The target is oxoglutarate dehydrogenase inhibitor.

Target sequence: MSDNNGTPEPQVETTSVFRADLLKEMESSTGTAPASTGAENLPAGSALLVVKRGPNAGARFLLDQPTTTAGRHPESDIFLDDVTVSRRHAEFRINEGEFEVVDVGSLNGTYVNREPRNAQVMQTGDEIQIGKFRLVFLAGPAE

Starting binder sequence: SDAFENYEFDEEDYELMRRLRRELTPEDIRKMAENYKRNAKQGFGAEDIEDEEDRRMFFVQRELFRQLGLIDQ

Computed backbone of the complex, before any changes:
Amino acid sequence: MSDNNGTPEPQVETTSVFRADLLKEMESSTGTAPASTGAENLPAGSALLVVKRGPNAGARFLLDQPTTTAGRHPESDIFLDDVTVSRRHAEFRINEGEFEVVDVGSLNGTYVNREPRNAQVMQTGDEIQIGKFRLVFLAGPAE
Amino acid sequence: SDAFENYEFDEEDYELMRRLRRELTPEDIRKMAENYKRNAKQGFGAEDIEDEEDRRMFFVQRELFRQLGLIDQ
Repeated sequence: MSDNNGTPEPQVETTSVFRADLLKEMESSTGTAPASTGAENLPAGSALLVVKRGPNAGARFLLDQPTTTAGRHPESDIFLDDVTVSRRHAEFRINEGEFEVVDVGSLNGTYVNREPRNAQVMQTGDEIQIGKFRLVFLAGPAE
Repeated sequence: SDAFENYEFDEEDYELMRRLRRELTPEDIRKMAENYKRNAKQGFGAEDIEDEEDRRMFFVQRELFRQLGLIDQ
């Protein structure tokens, strides 16, 4: 809102999908806790978003860039392909080791732990809802 | 202006409404309707939505909420 239409967009080269081999390691653990808590194996200073609802439940997105975009636009870093998600819906930002979700003018709002938020610093275990998607935030090791 | 009274729904819009009813839980629909009402009280409407696809969804969702009795219009 405060910016002109020239607001810088996040880099489209940011991948938000884990490699298959990493996901297999996190899921096929040695019999310890399920891979749902595998954030301890992430690079320091990164975090994980895990999809908890729908046929693609368990999909994981790595947060390791200053800004990671989420939306229905095909160029989004986190592509959430559902009509309940705005084309530019939210951004996940890393700032001085804190992870923040910021709603960027979405039609249906962004919810953290069932409460509508314009922006929220996230903690491990927080549930983020974007349209019909529910995601769980898991912080990795501190740097 | 009251863009709802001027908007004419086509068959694609009706298919989107059916899809929303089929795919969303009642809780999701209620949250979306409450978000709509909060935005409306702040004066936000279709004219504030720049993206055409999102604007279409605004009208489709508003009509769905009306049909379900979640908003007055």

All structures and binding effects here are computed rather than measured, so they may be mistaken.

## Variant 1

Are the binder replacements E to R at position 27, N to K at 35, N to H at 39 and D to E at 54 expected to increase affinity?

Result: No; a large decrease is expected, and the starting design remains the reference. There, binder E27 and D54 form salt bridges with target R114 and R72, respectively, and binder N35 hydrogen-bonds to the backbone of target L107. The variant cannot be placed reliably on the target, so the cause is unclear.

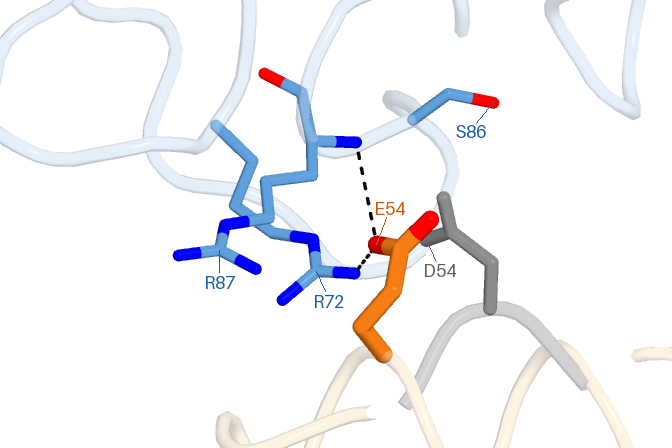
D to E at position 54 near target R72, S86 and R87, with the old side chain gray, the new one orange and target residues blue. Dashes in these pictures mark polar contacts in a single prediction; the description keeps to bonds found in a majority of the models.

## Variant 2

Is the prediction for E to A at position 50 with D to N at 54 better, worse or a tie?

Result: Worse, by a wide margin. Binder position 50 has no lasting contact either way. Binder N54 still meets target S86 and the R87 backbone but loses the salt bridge to R72. Removing negative charge beside two arginines is a likely cause, though neither replacement is tested alone.

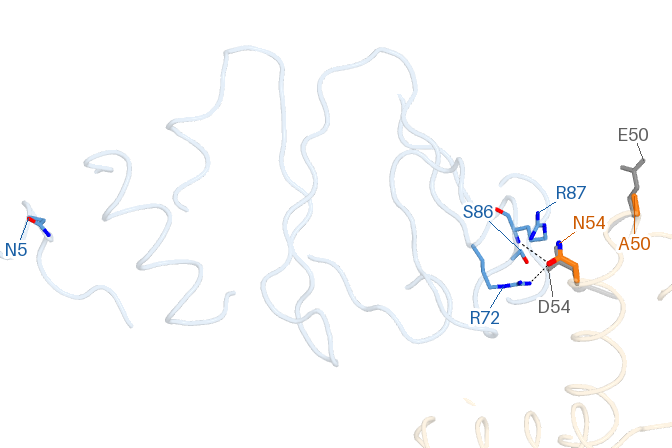
D to N at position 54 and E to A at 50, with target R72, S86 and R87.

## Variant 3

Following L to N at position 24 and K to M at 31, how does binding compare with the reference?

Result: The variant is predicted to bind better and becomes the reference. Binder K31, in the second helix, holds a positive charge near target R114 and R134. Methionine gives up a hydrogen bond to target Q129 but keeps the backbone bond to Y111 and packs against that residue. Less repulsion and better packing plausibly outweigh binder N24's looser contact with target T84 and K132.

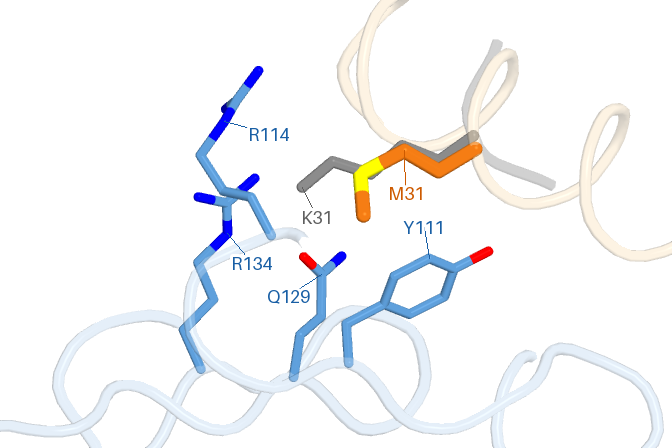
K to M at position 31, with target Y111, R114, Q129 and R134.

## Variant 4

Do D to Y at position 51 and Q to M at 61 disrupt association with the target?

Result: No, modelled association is about the same, and the reference stays. Binder loop residue 51 trades its salt bridge with target R87 for packing along H73, R87 and R88. Binder M61 loses the hydrogen bond to target N108, while some packing appears elsewhere. Gains and losses may cancel.

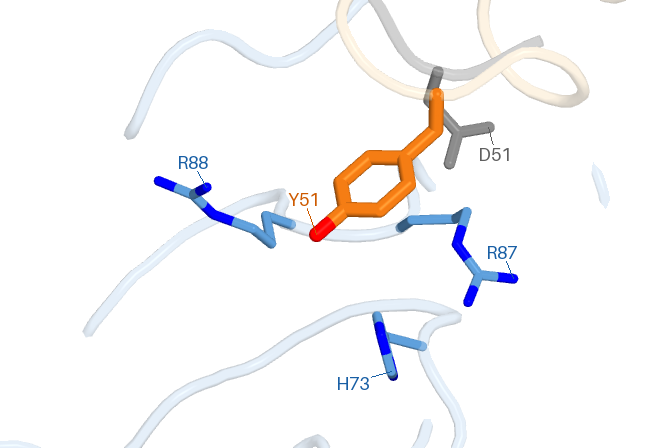
D to Y at position 51, with target H73, R87 and R88.

## Variant 5

Any binding penalty from M to W at position 31?

Result: None; it is a predicted bonus, and this variant becomes the reference. Methionine lies against target Y111, whereas the broad tryptophan ring also reaches N108 and G131. Covering that patch probably helps, despite lost hydrogen bonds to target Y111 and L107. Binder R19 and L20 also settle against target V83.

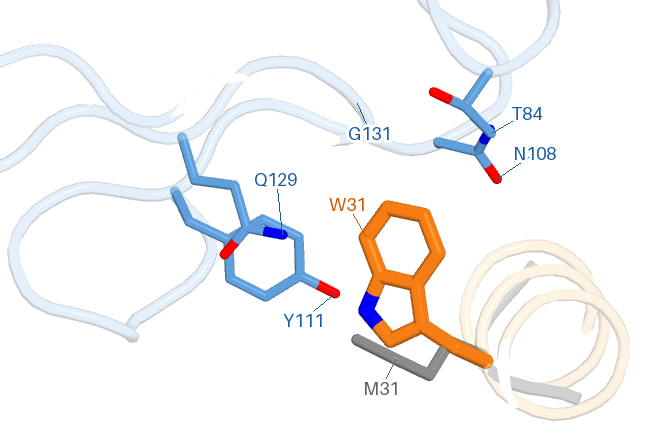
M to W at position 31, with the binders overlaid beside target N108, Y111 and G131.

## Variant 6

Before D to W at position 28 and D to T at 54 go on the order sheet, do they hurt binding?

Result: Yes, predicted binding suffers greatly. In the reference, binder D28 pairs with target K132 and binder D54 with target R72. Neither new side chain can form a salt bridge, which may matter, but no dependable complex emerges to show it.

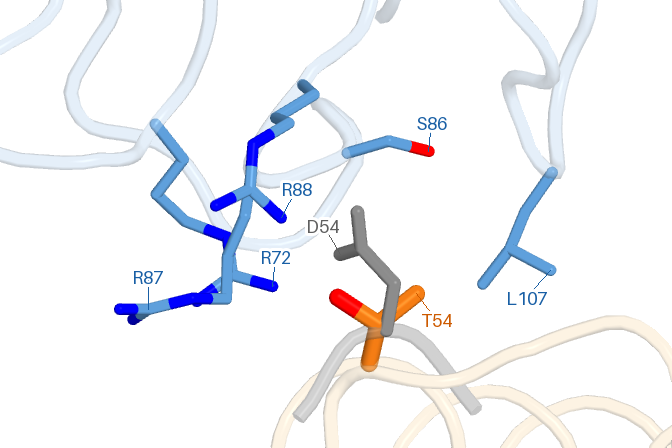
D to T at position 54, with target R72, S86, R87 and R88.

## Variant 7

Are M to V at position 32, R to H at 38, N to V at 39 and D to L at 54 expected to increase affinity?

Result: No; a steep drop is expected, and the variant's placement is uncertain. In the reference, binder R38 hydrogen-bonds to target Y111, and binder N39 to the target L107 backbone. Leucine at 54 also puts a nonpolar group where aspartate meets target R72 and the R87 and R88 backbone. Any of the replacements could contribute.

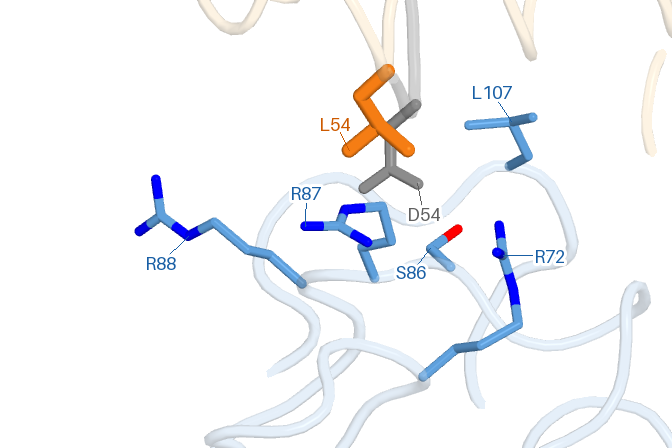
D to L at position 54, overlaid on the earlier complex near target R72, S86 and R87.

## Variant 8

Better, worse or tie: which tag fits D to L at position 28, W to M at 31, M to F at 32 and E to D at 53?

Result: Better, as modelled, and all four enter the reference. Binder F32 packs against target T84, N108 and G131, where methionine only grazed the first two. Its ring may take over from tryptophan, since binder M31 retreats to target Y111. Binder L28 swaps a salt bridge with target K132 for packing on Q129 and K132, while binder D53 loses packing on target R87. No replacement earns the credit alone.

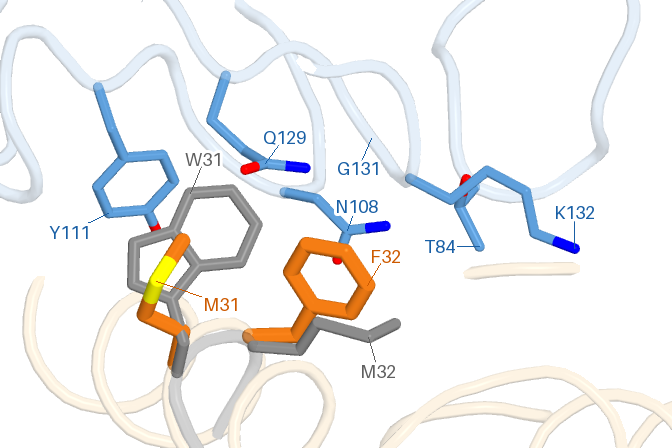
W to M at position 31 and M to F at 32, with the binders overlaid beside target T84, N108, Y111 and G131.

## Variant 9

Following D to N at position 51, how does the binder compare with the reference?

Result: It is predicted to bind comparably and is not kept. Binder N51 still rests against target R87 but forms no salt bridge. Binder D53 picks up that pairing, which may compensate.

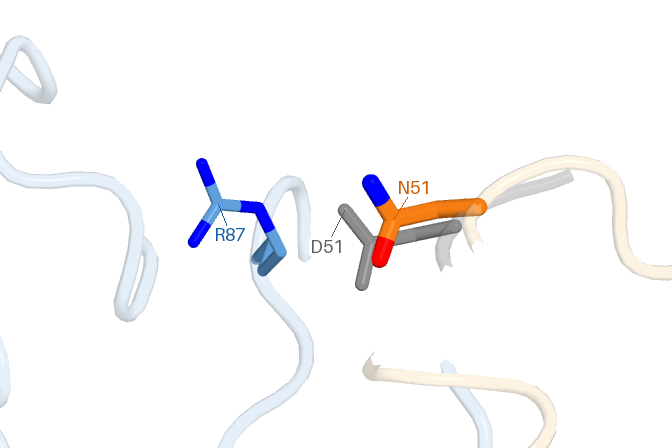
D to N at position 51, with target R87.

## Variant 10

Do N to L at position 24, F to M at 32, K to A at 41 and Q to E at 42 disrupt association?

Result: Yes, predicted association weakens. Binder M32 keeps target N108 but loses the ring's packing on T84 and G131, the likeliest cause. Binder L24 gains some packing on target T84, and positions 41 and 42 make no consistent contact before or after.

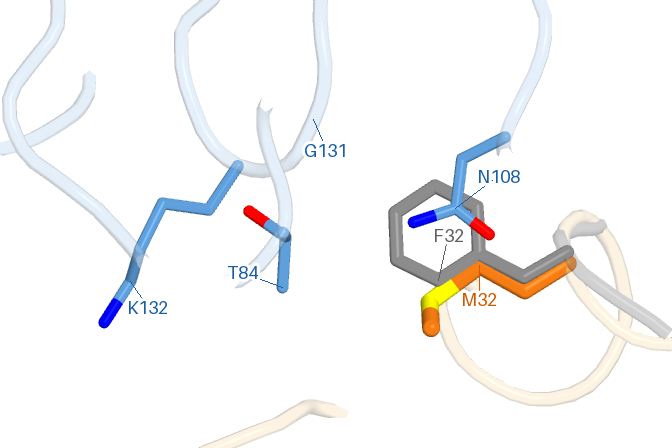
F to M at position 32, with target T84, N108 and G131.

## Variant 11

Any binding penalty from L to Y at position 20, L to A at 28, I to K at 49 and D to T at 51?

Result: Yes, a heavy predicted penalty. Binder A28 no longer reaches target Q129 and K132, and binder T51 loses the salt bridge to target R87. Binder Y20 gains packing on target V83 and T84, and binder K49 on target L107. Lost packing at 28 and a more positive loop near target arginines may outweigh those gains.

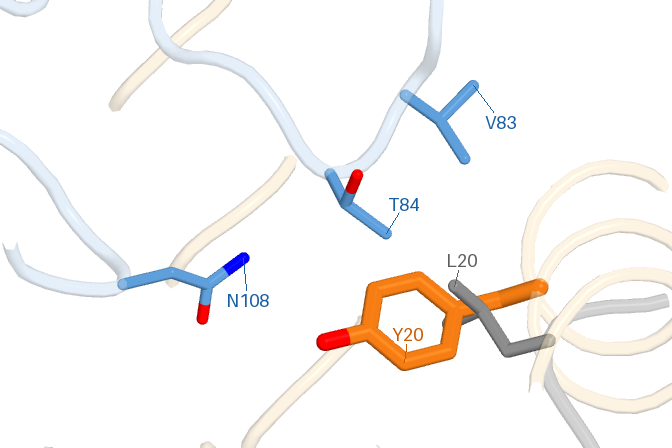
L to Y at position 20, with target V83, T84 and N108.

## Variant 12

Before ordering R to A at position 21 with R to Q at 30, should we expect binding to suffer?

Result: No, the prediction is essentially neutral, and the reference stands. Neither binder position engages the target steadily with either side chain, which probably explains the tie.

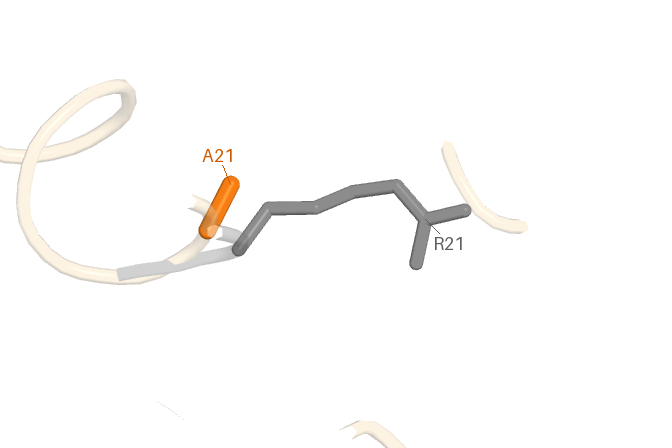
R to A at position 21, with no target residue close enough to draw.

## Variant 13

Is D to E at position 54 expected to increase affinity?

Result: No; little change is expected, and aspartate stays. Glutamate loses the salt bridge to target R72 and the bond to the R87 backbone, but hydrogen-bonds to S86 and packs on S86 and L107. Negative charge here may matter more than one exact pairing. This also points toward the other replacements in variant 1, although its background differs.

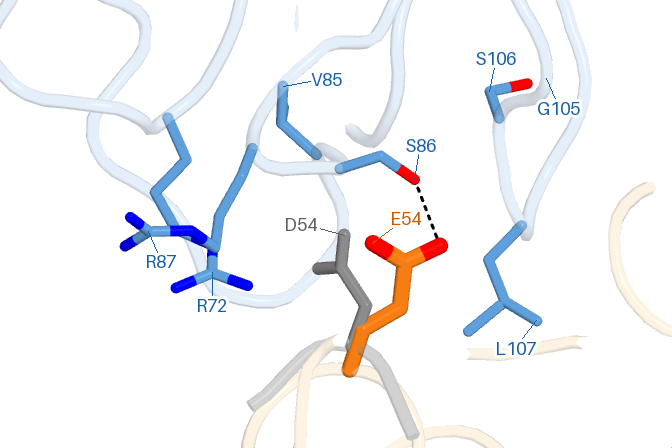
D to E at position 54, with target R72, S86, R87 and L107.

## Variant 14

Which tag suits F to T at position 32 with M to F at 57: better, worse or tie?

Result: Much worse in the prediction. Binder T32 retains target N108 but loses T84 and G131. Binder F57, in the third helix, adds target T84 and L107 to its contact with V83. Losing the ring at 32 seems the likelier cause, though added bulk at 57 could contribute.

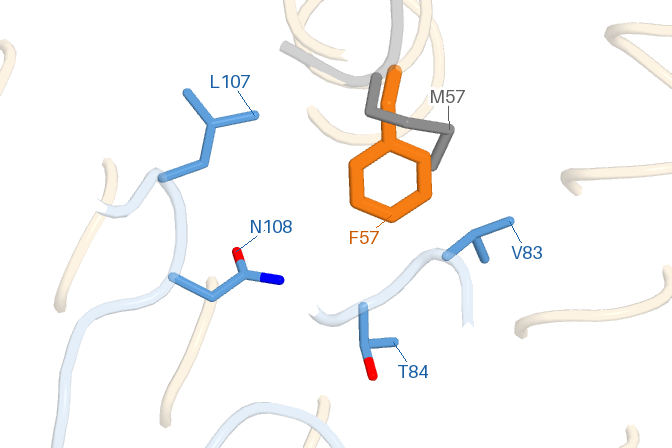
M to F at position 57, with target V83, T84 and L107.

## Variant 15

After N to A at position 35, how does binding compare with the reference?

Result: Computed binding is comparable, and asparagine stays. Alanine still packs on target N108 but loses the hydrogen bond to the L107 backbone. Binder N39, one helical turn away, supplies that bond instead and may cover the loss.

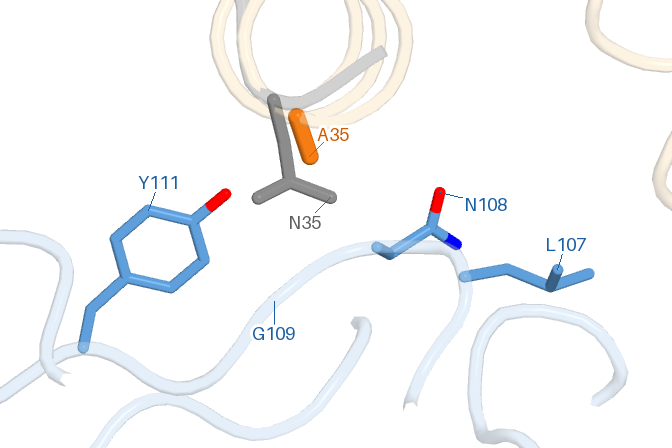
N to A at position 35, with target L107 and N108.

## Variant 16

Does Q to G at position 61 disrupt association?

Result: No, predicted association is essentially unaffected, and the reference is retained. Glycine loses the hydrogen bond to target N108, while binder D53 gains packing on target R87. Together with variant 4, this suggests the bond adds little, perhaps because water can replace it.

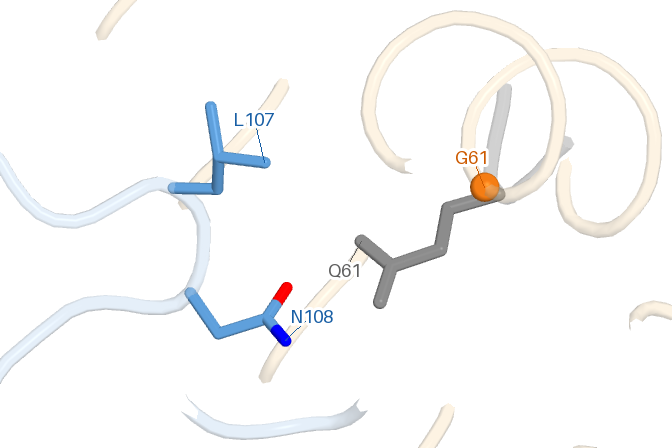
Q to G at position 61, with target L107 and N108.

## Variant 17

Any binding penalty from L to Q at position 28 and F to L at 32?

Result: Yes, a large one is predicted. Binder Q28 only brushes target K132, where leucine packed on both Q129 and K132. Binder L32 holds target N108 but loses T84 and G131. Thinner packing at these neighbouring sites probably explains the drop, though their shares cannot be separated.

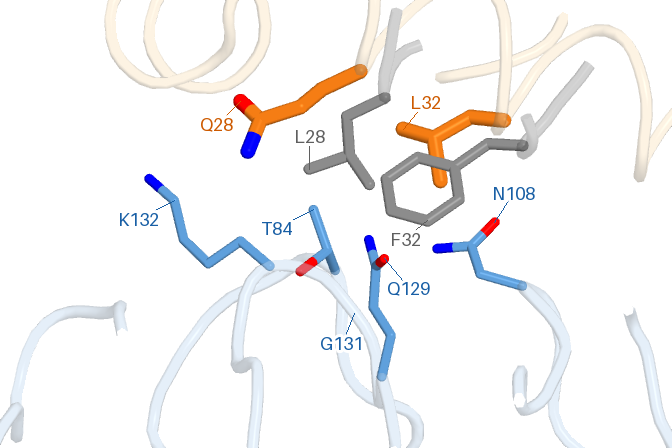
F to L at position 32 and L to Q at 28, with target T84, N108, Q129, G131 and K132.

## Variant 18

Before M to I at position 57 goes on the order sheet, does it hurt binding?

Result: No, it is modelled as about neutral, and methionine stays. Isoleucine keeps the contact with target V83 and adds L107, and other binder residues also gain packing on both. Either nonpolar side chain seems adequate here, as the extra contacts bring no clear benefit.

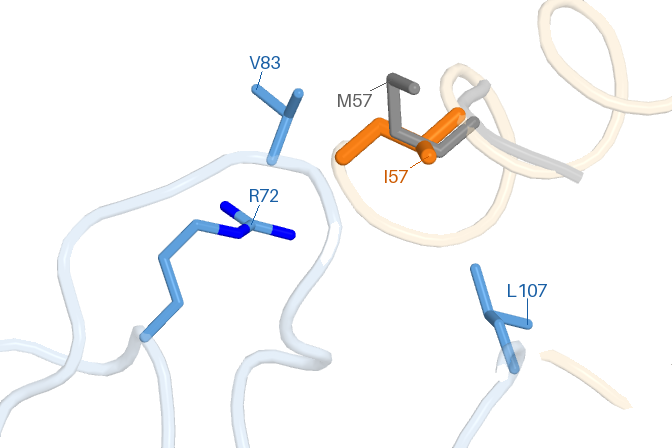
M to I at position 57, with target R72, V83 and L107.

## Variant 19

Are N to Y at position 24 and F to S at 32 expected to increase affinity?

Result: No; a large decrease is expected. Binder S32 hydrogen-bonds to target N108 but leaves T84 and G131. Binder Y24 adds packing and hydrogen bonds around target V83 and N108, while binder E23 and L28 lose their hold on target K132. The new contacts apparently cannot make up for these losses.

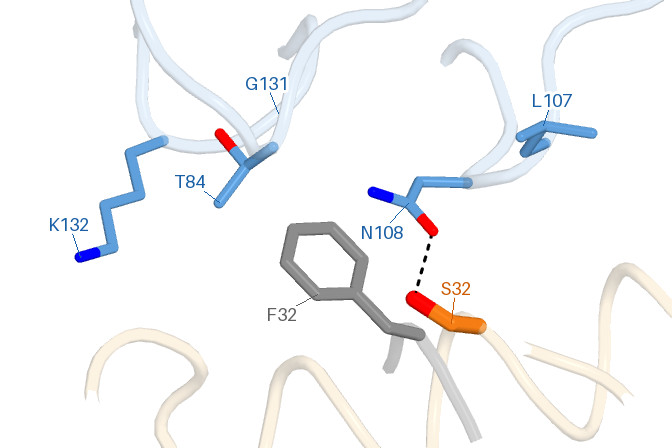
F to S at position 32, with target T84, N108, G131 and K132.

## What the predictions favor

The best design is variant 8, predicted to bind far better than the start. It carries L to N at position 24, D to L at 28, K to M at 31, M to F at 32 and E to D at 53.

Final binder sequence: SDAFENYEFDEEDYELMRRLRRENTPELIRMFAENYKRNAKQGFGAEDIEDEDDRRMFFVQRELFRQLGLIDQ

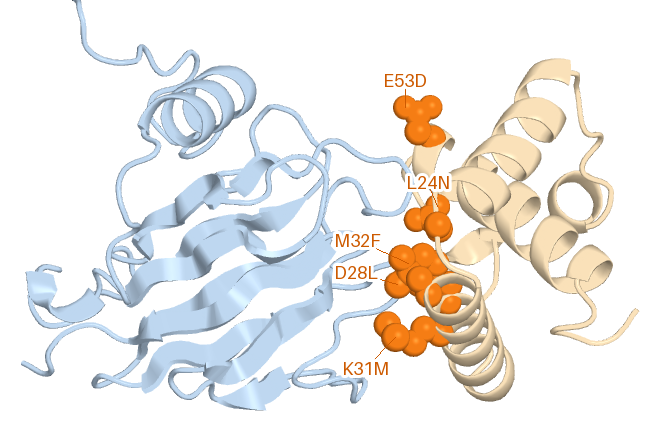
The final complex, with the target pale blue, the binder pale orange and side chains that differ from the start as orange spheres.

The predictions favor a nonpolar face on the binder's second helix: L28 against target Q129 and K132, M31 against target Y111, and F32 across target T84, N108 and G131. An aromatic ring over N108 and G131 appears especially useful, whether from binder F32 or, in an earlier background, W31. Every variant that replaces F32 fares worse, though each carries other replacements too.

They also favor an acidic side chain at binder position 54, beside target R72, S86 and R87. Aspartate and glutamate both serve, while every variant with an uncharged residue there fares far worse, again alongside other changes. Nearby, methionine or isoleucine at 57 covers target V83. Binder F58 on target L107 and binder E23 paired with target K132 are never varied, and binder R38 on target P116 is never varied alone.

The polar contacts of binder N35, D51 and Q61 each appear dispensable. The predictions argue against shrinking F32, neutralizing position 54, giving up the packing at 28, or placing a positive charge at 31 near the target's arginines. Extra contacts elsewhere do not reliably offset such losses.